The target is an FCD domain-containing protein from Acidobacteriota, and the sequence shown may be a single domain of it.

Target sequence: MADRVKREVVRRILSGELEPGERLVELQLAKELQTSQGPVREALRELEALELVLKIPYKGSYVRDISDEEIREAYDIRALLEEHAGKLAACRLARNVDALREKACAIRQAAHAGDIESYARHDIEFHRMIVDASGNRTLRRTWDSLTLAVRVRVWLLQGAVDMAATELDHWPILNALEAGDGALAGRLLRRHIRRIVEMQKSASRLRRVEAVAAPADEPVALT

The site is a largely helical surface. It includes the nonpolar Leu168, Trp171, Pro172, Ala179, Leu184 and Leu188, the polar Asn175, several acidic residues, and arginines such as Arg108, Arg187, Arg191 and Arg195.

Starting binder sequence: LDEERVKLFPPGEQKGVYDSVDAAEAMSSEALLAYIHELVDADLDTPEQVVLIAATGILAKRMQ

Structure prediction before any mutation:
Amino acid sequence: MADRVKREVVRRILSGELEPGERLVELQLAKELQTSQGPVREALRELEALELVLKIPYKGSYVRDISDEEIREAYDIRALLEEHAGKLAACRLARNVDALREKACAIRQAAHAGDIESYARHDIEFHRMIVDASGNRTLRRTWDSLTLAVRVRVWLLQGAVDMAATELDHWPILNALEAGDGALAGRLLRRHIRRIVEMQKSASRLRRVEAVAAPADEPVALT
Amino acid sequence: LDEERVKLFPPGEQKGVYDSVDAAEAMSSEALLAYIHELVDADLDTPEQVVLIAATGILAKRMQ
């Protein structure tokens, strides 16, 4: 029950039925979803842990205010930071990429299983390990301020990011770091992030075309 | 080379991947690096992405 409620609330957030900043009233959601408040409360707690919902003390629960435009702006900065991080990290990782390889394998396994939460978690950890290995603490703090865990999750939940295609991008990065080639690693990191943005832009354009041409579902229109 | 993934491509693309990887194996390290940079600068489809993985793997092996 709570899992069904969670999926429906996520669907409403991503479709715009629940707008960014909109207050989430447990009783109203329970009535609309033909359930009790217990499963709704549990679903909202789960969505708060995933940073899709913000709980403001004494005011209630709200849809977190993250738009596609905000995510694209954050990814523009992410690309610059991670390119530089890769350049700095290569010498520190050249003989010890085993932990990164484990994350790349976990990302691949999550992609093959269709497991968005596992994919997002291991993906962020892979990139965080590179940023940490840069040795630049200001770069790490700046990277942290982008709150990328929620942004990665949002675009995966939209279905805008092809996990099977994007998991492939981690392997050249790993190989470049193992080779000790920081310039190549940095370039590959920037390329990977840009590819994700382009996937999301393409998915967004297809949704607009489908909405105008055929309001009913057209599952074969997406390619 | 991830041969299980390559088997899922159309036959013409499978041949293209194997030919490209064979060519990369034969390159000098300088030529291989130049080839990798050309791949990075291009908008690659999935078979070409598998080639990039293989080429960077060859580079990593040579640097050890």

The binder is a 64-residue minibinder that meets the site mainly through its third and fourth helices. Below, residues numbered up to 64 are the binder's, and all higher numbers are the target's. Every structure and binding effect described here is inferred by computation, not observed.

## Round 1: Ile53Ser

Is the Ile53Ser variant, altered in helix 4, predicted to bind the target more strongly than the starting design?

Result: No, it appears comparable. Ile53 lies against the target's Leu168, Trp171 and Pro172. The smaller serine reaches only Pro172, but keeps the hydrogen bond to Asn175, which comes from the binder's backbone. Asp45 also moves near the like-charged Asp162. The contacts do not explain why these changes cost so little. The starting design remains the best so far.

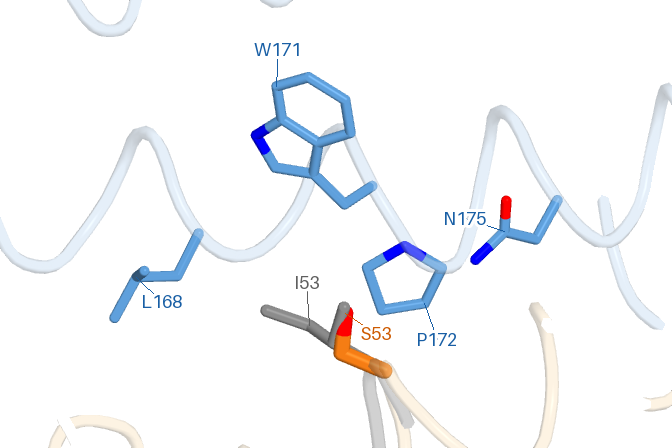
Ile53Ser beside the target's Leu168, Trp171, Pro172 and Asn175, with the old side chain gray, the new one orange and target residues blue. Each close-up shows one of several predicted models, with close polar atoms joined by dashes; the text counts only contacts that most of the models share.

## Round 2: Gly57Gln

Is Gly57Gln, also in helix 4, expected to make the binder hold the target less or more avidly than the best design so far?

Result: Less avidly, in the prediction. Glycine only grazes Asn175, and glutamine does no more despite its length. Elsewhere, Gln49 loses its hydrogen bond to Arg191, and Asp45 approaches Asp162. The added bulk may disturb how the helix sits while offering no useful contact in return. Gly57 stays.

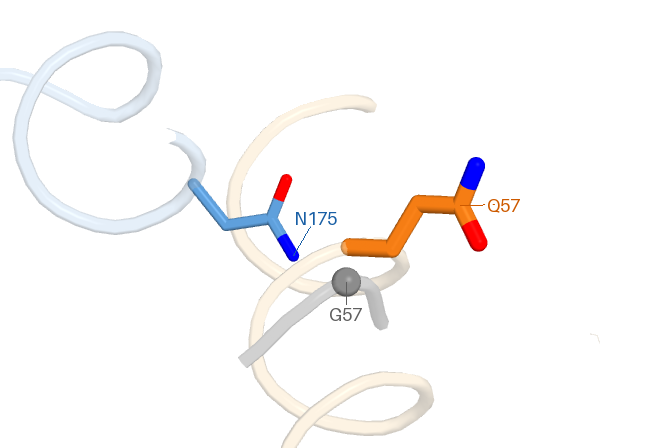
Gly57Gln with the target's Asn175.

## Round 3: Asp2Ser

Compare Asp2Ser, in the N-terminal loop, with the best design so far: which is modelled to bind more tightly?

Result: Neither; they look equivalent. Asp2 forms a salt bridge with Arg108, whereas the uncharged serine has no lasting contact with the target. The binder's Arg5 also comes off Leu168. A salt bridge at a chain end may be worth little because water competes for both charges. The replacement is not kept.

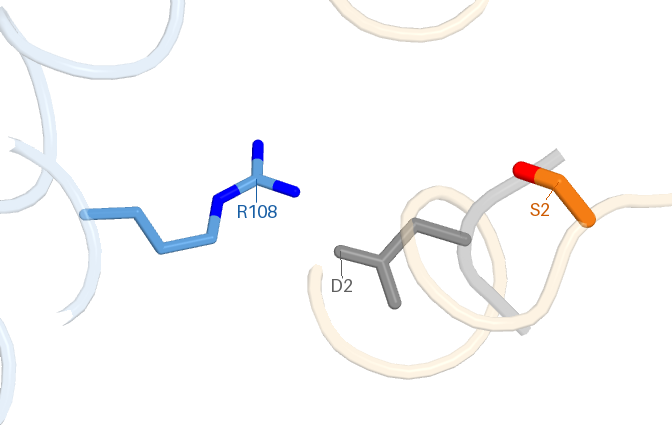
Asp2Ser with the target's Arg108.

## Round 4: Gln64Ala

Rate Gln64Ala, at the C-terminus, for predicted binding: helps, hurts, or neutral?

Result: It helps. Glutamine brushes Glu178 and alanine brushes Arg95, so neither contributes much directly. The larger changes are distant: Asp41 and Asp43 gain salt bridges to Arg191, and the Asp41 backbone hydrogen-bonds to it, while Gln49 loses its own bond to that arginine. The shorter terminal residue may let the binder settle differently, though the link is uncertain. Gln64Ala is carried forward.

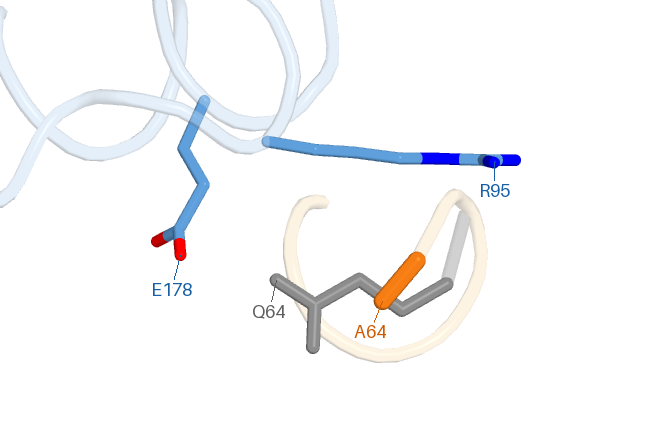
Gln64Ala with the target's Arg95 and Glu178.

## Round 5: Ile53Ser

With Ala64 in place, is Ile53Ser predicted to favour binding or disfavour it?

Result: It disfavours it. Here isoleucine rests on Leu168 and Pro172, and serine keeps only Pro172 and the backbone bond to Asn175. Gln49 also leaves Leu168, and Asp43 loses its salt bridge to Arg191, although the Val40 backbone gains a bond to that arginine. Poorer coverage of Leu168 may contribute, but round 1 shows that the cost of serine depends on the surrounding design. Ile53 stays.

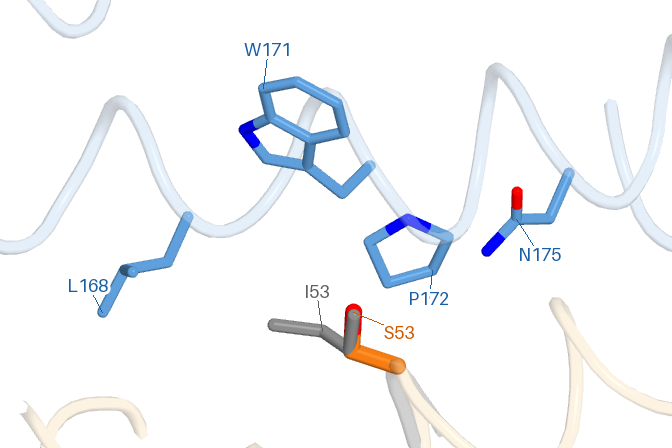
Ile53Ser with the target's Leu168, Trp171, Pro172 and Asn175.

## Round 6: Ala64Gly

Would the Ala64Gly variant be expected to bind better or worse than the best design so far?

Result: Worse, by the prediction. Alanine's light touch on Arg95 becomes a backbone hydrogen bond, so the contacts alone do not account for the decline. Glycine is more flexible and may fray the end of the preceding helix. Ala64 is retained.

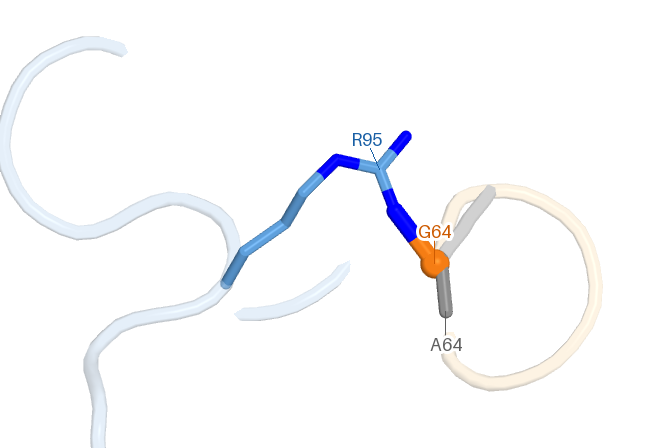
Ala64Gly with the target's Arg95.

## Round 7: Leu52Ile

Is the Leu52Ile variant, altered in helix 4, predicted to bind more strongly than the best design so far?

Result: No, it appears to bind more weakly. Both isomers sit against Pro172. Elsewhere, Asp41 loses its bonds to Arg191 and the Ala42 backbone releases Arg195. Val40 settles against Arg191, and Arg5 pairs with Glu167 while nearing the like-charged Arg108. Isoleucine branches closer to the backbone, which may suit this helical position less well. Leu52 stays.

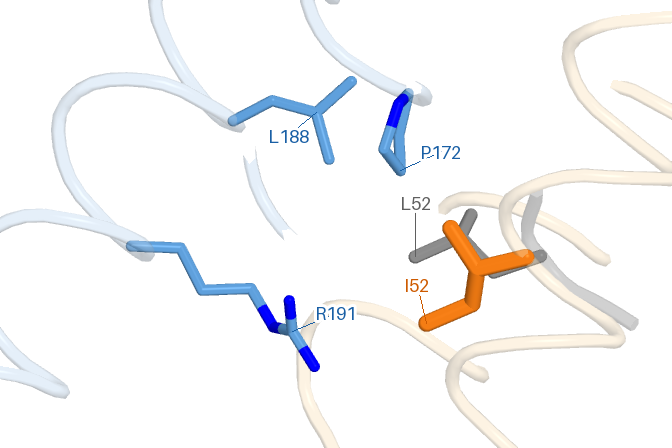
Leu52Ile with the target's Pro172, Leu188 and Arg191.

## Round 8: Ile53Lys

Is the Ile53Lys variant computed to bind less or more avidly than the best design so far?

Result: Far less avidly, in the prediction. Isoleucine covers Leu168 and Pro172, but with lysine no reliable binding arrangement emerges, so there are no new contacts to read. A long, charged side chain is probably hard to accommodate on this nonpolar patch, more so than a small serine. The replacement is dropped.

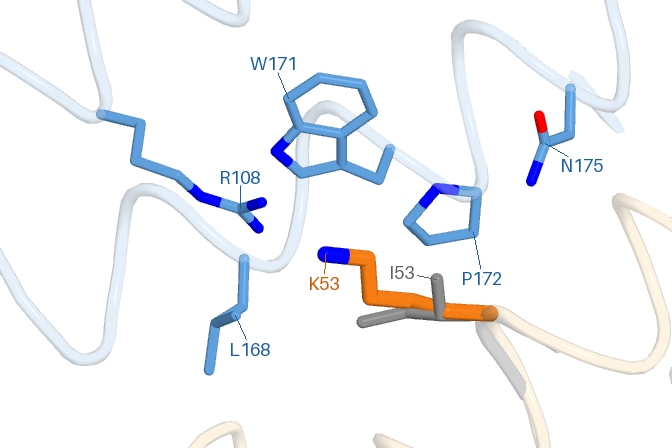
Ile53Lys laid onto the earlier design's pose, with the target's Arg108, Leu168, Trp171, Pro172 and Asn175.

## Round 9: Thr46Asn

Compare Thr46Asn, in helix 4, with the best design so far: which is predicted to bind more tightly?

Result: The Thr46Asn variant. Threonine has no persistent target contact, whereas asparagine lies against Leu168. Asp2 regains its salt bridge to Arg108, and Arg5 rests against that same arginine despite their like charges. Extra coverage of Leu168 may help. Asp41 and Ala42 lose the same bonds as in round 7, so those losses alone cannot decide an outcome. Thr46Asn joins Gln64Ala in the best design so far.

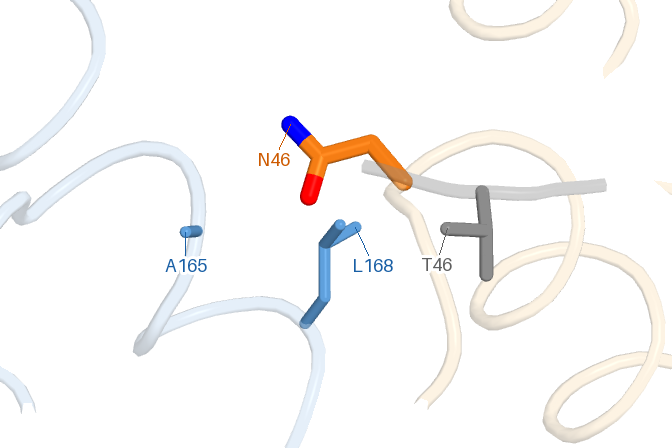
Thr46Asn with the target's Ala165 and Leu168.

## Round 10: Leu59Lys

Rate Leu59Lys, late in helix 4, for modelled binding: helps, hurts, or neutral?

Result: It hurts badly. Leu59 makes a nonpolar contact with Ala179, and the lysine variant cannot be placed on the target with confidence. An alanine offers nothing to compensate a charge, which plausibly explains the large effect. Leu59 stays.

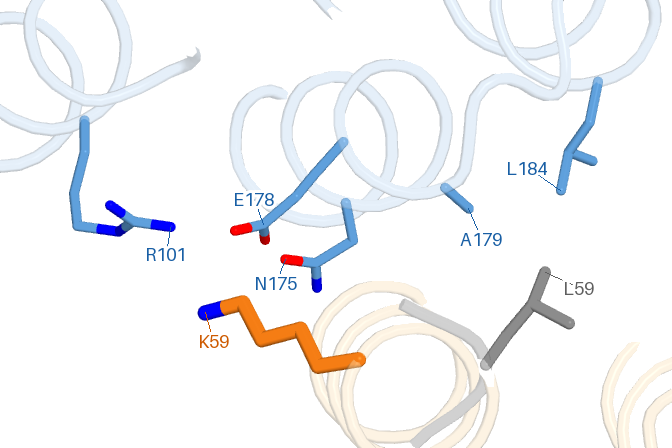
Leu59Lys laid onto the earlier design's pose, with the target's Arg101, Asn175, Glu178, Ala179 and Leu184.

## Round 11: Leu59Ile

Does Leu59Ile favour or disfavour predicted binding?

Result: It disfavours it, though less than lysine does. Leucine sits firmly against Ala179, while isoleucine only skims it. Being nonpolar seems insufficient here: the side chain apparently also needs the shape to reach the small alanine. Leucine is kept.

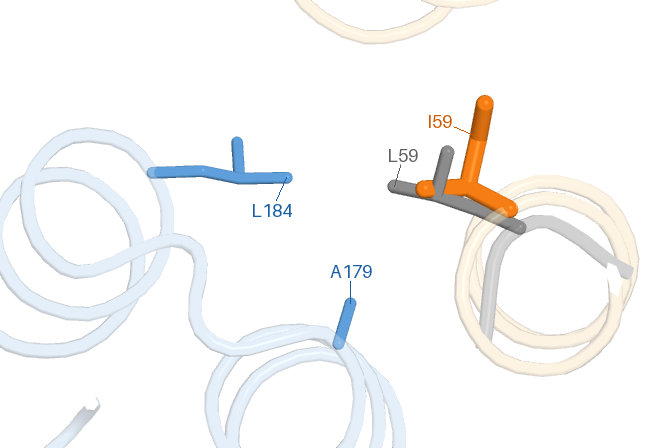
Leu59Ile with the target's Ala179 and Leu184.

## Round 12: Ile53Val

Would the Ile53Val variant be predicted to bind better or worse than the best design so far?

Result: Neither; about the same. Valine preserves all of isoleucine's contacts, with Leu168, Trp171 and Pro172, plus the backbone bond to Asn175. A slightly smaller branched hydrocarbon seems sufficient. Arg5 trades its contact with Arg108 for a hydrogen bond to the Ala164 backbone. Asn46 also leaves Leu168 without evident cost, so that contact may not be the whole explanation for round 9. Ile53 is retained.

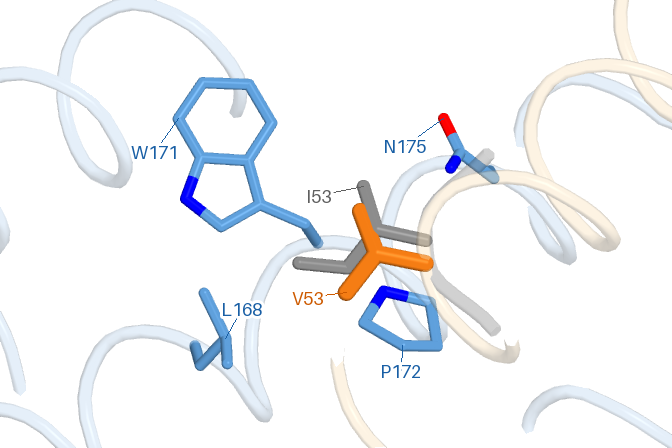
Ile53Val with the target's Leu168, Trp171, Pro172 and Asn175.

## Round 13: Gln49Asn

Is the Gln49Asn variant, altered in helix 4, predicted to bind more strongly than the best design so far?

Result: No, it appears to bind much more weakly. Gln49 lies against Leu168 and hydrogen-bonds to both Asp169 and Arg191. Asparagine has the same amide on a chain one carbon shorter, and keeps only the Arg191 bond. Val40 loses its backbone bond to Arg191 and Arg5 comes off Arg108, while the Leu44 backbone gains a bond to Arg195. Glutamine's length probably lets it serve three partners at once. Gln49 stays.

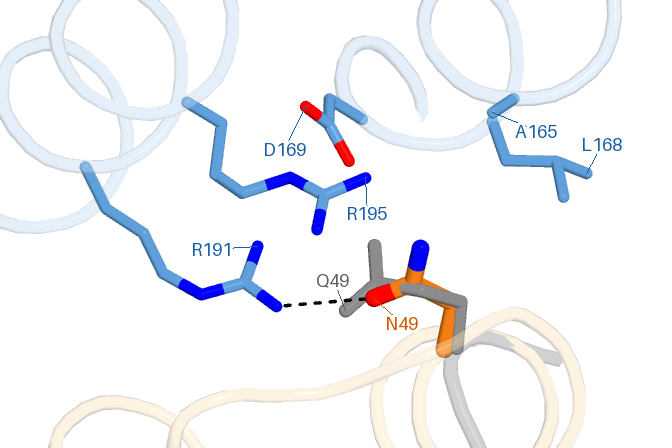
Gln49Asn with the target's Ala165, Leu168, Asp169, Arg191 and Arg195.

## Round 14: Ser29Asp

Is the Ser29Asp variant, altered in helix 3, expected to bind less or more avidly than the best design so far?

Result: More avidly, in the prediction. Neither residue makes a lasting contact with the target, so the contacts do not explain the gain. Aspartate might stabilise the binder's helix or attract the site's arginines from a distance, but both ideas are conjecture. Ser29Asp is carried forward with Thr46Asn/Gln64Ala.

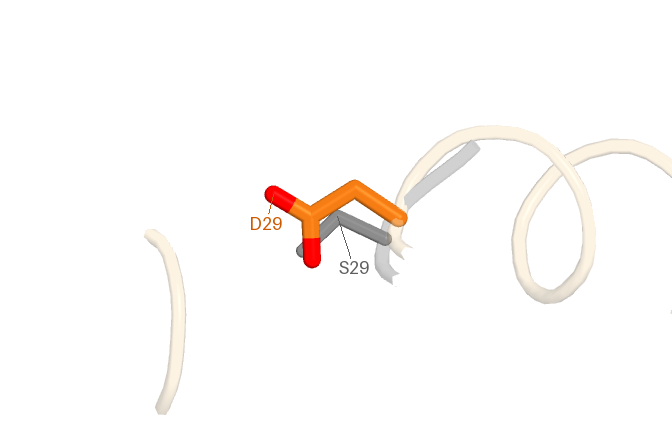
Ser29Asp, with no target residue close enough to be drawn.

## Round 15: Leu39Glu

Compare Leu39Glu, in helix 3, with the best design so far: which is computed to bind more tightly?

Result: The best design so far, by a wide margin. Both side chains only graze Arg191, and glutamate forms no salt bridge with it. The sole gain, His37 against Leu184, does not explain the decline. Leucine may support the binder's own fold, which a charge could disrupt. Leu39 stays.

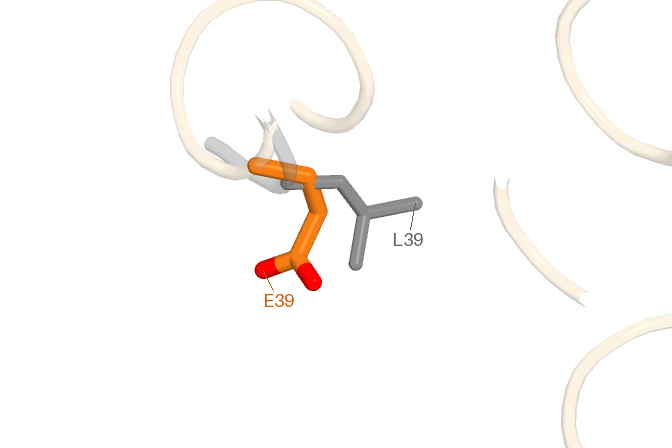
Leu39Glu, with no target residue close enough to be drawn.

## Round 16: Thr56Asn

Rate Thr56Asn, in helix 4, for predicted binding: helps, hurts, or neutral?

Result: It hurts greatly. Thr56 nestles against Pro172 and Asn175 and hydrogen-bonds to the latter. With asparagine, no dependable arrangement of the complex is found. Threonine's compact pairing of a methyl and a hydroxyl probably suits this mixed surface in a way that a longer amide cannot. Thr56 is kept.

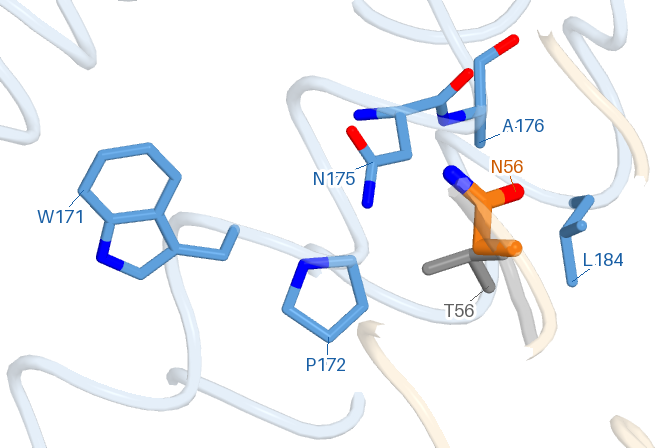
Thr56Asn laid onto the earlier design's pose, with the target's Trp171, Pro172, Asn175, Ala176 and Leu184.

## Round 17: Leu44Met

Is Leu44Met, in the loop between helices 3 and 4, modelled to favour binding or disfavour it?

Result: It disfavours it. Leucine lightly touches Arg191 and Arg195, while methionine presses more closely on Arg191 alone. The firmer contact does not explain the outcome; the flexible methionine may support the loop less well. Leu44 stays.

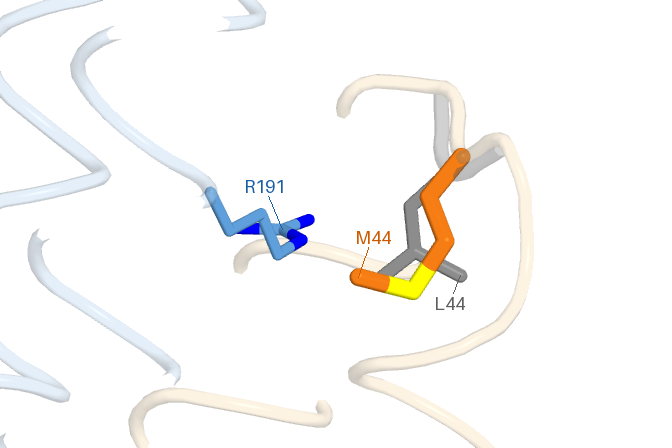
Leu44Met with the target's Arg191.

## Round 18: Gln49Glu

Would the Gln49Glu variant be expected to bind better or worse than the best design so far?

Result: Worse, by the prediction, though less so than Gln49Asn. Glutamate gains salt bridges to Arg191 and Arg195, but gives up the contact with Leu168 and faces Asp169 with a like charge instead of a hydrogen bond. Asn46 also leaves Leu168, and Arg5 comes off Arg108. Both replacements of Gln49 lose Leu168 and the Asp169 bond, suggesting that engaging the arginines is not enough. Gln49 is retained.

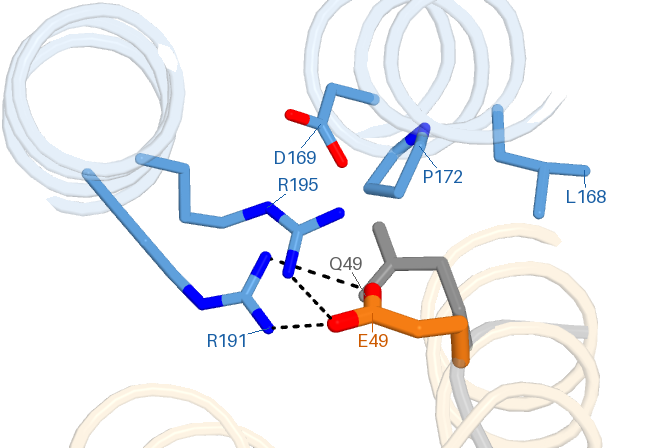
Gln49Glu with the target's Leu168, Asp169, Pro172, Arg191 and Arg195.

## The final design

The best design overall is Ser29Asp/Thr46Asn/Gln64Ala. It is predicted to bind far better than the starting design, and its interface is modelled with confidence.

Final binder sequence: LDEERVKLFPPGEQKGVYDSVDAAEAMSDEALLAYIHELVDADLDNPEQVVLIAATGILAKRMA

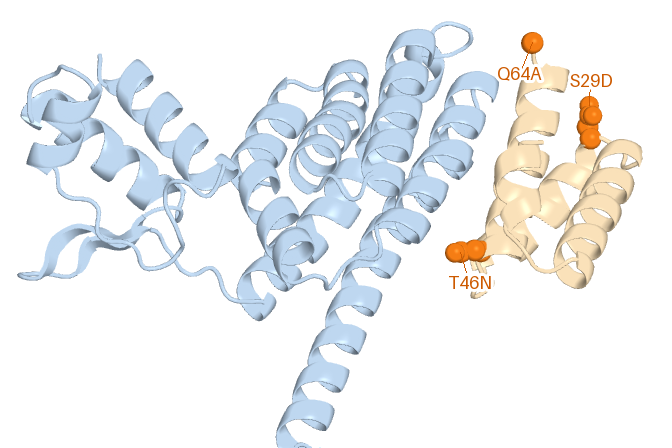
The whole final complex, with the target pale blue, the binder pale orange and the side chains that differ from the start as orange spheres.

## What this target wants

The predictions favour an interface carried by the binder's helix 4. Position 49 calls for glutamine, long enough to lie on Leu168 and able to bond with both Asp169 and Arg191. Position 53 suits a branched nonpolar residue, isoleucine or valine, over Leu168, Trp171 and Pro172. Threonine is favoured at 56, against Pro172 and Asn175, and leucine at 52 and 59, against Pro172 and Ala179 respectively.

Helix 3 adds contacts whose residues are never varied here: Ile36 on Leu184, Val40 on Leu188, and His37 and Asp41 bonding to Arg187. The same holds for Ala60 and Met63 at the end of helix 4. Around the margins, the predictions favour asparagine at 46, alanine at 64 and aspartate at 29, for less certain reasons, while the Asp2 salt bridge looks dispensable.

The predictions argue most strongly against lysine at 53 or 59, glutamate at 39, and asparagine at 49 or 56. They also disfavour glutamate at 49, glutamine at 57, glycine at 64, methionine at 44 and isoleucine at 52 or 59, and serine at 53 is neutral at best. Above all, they favour preserving the close fit of helix 4, for which added salt bridges to the site's arginines appear to be no substitute.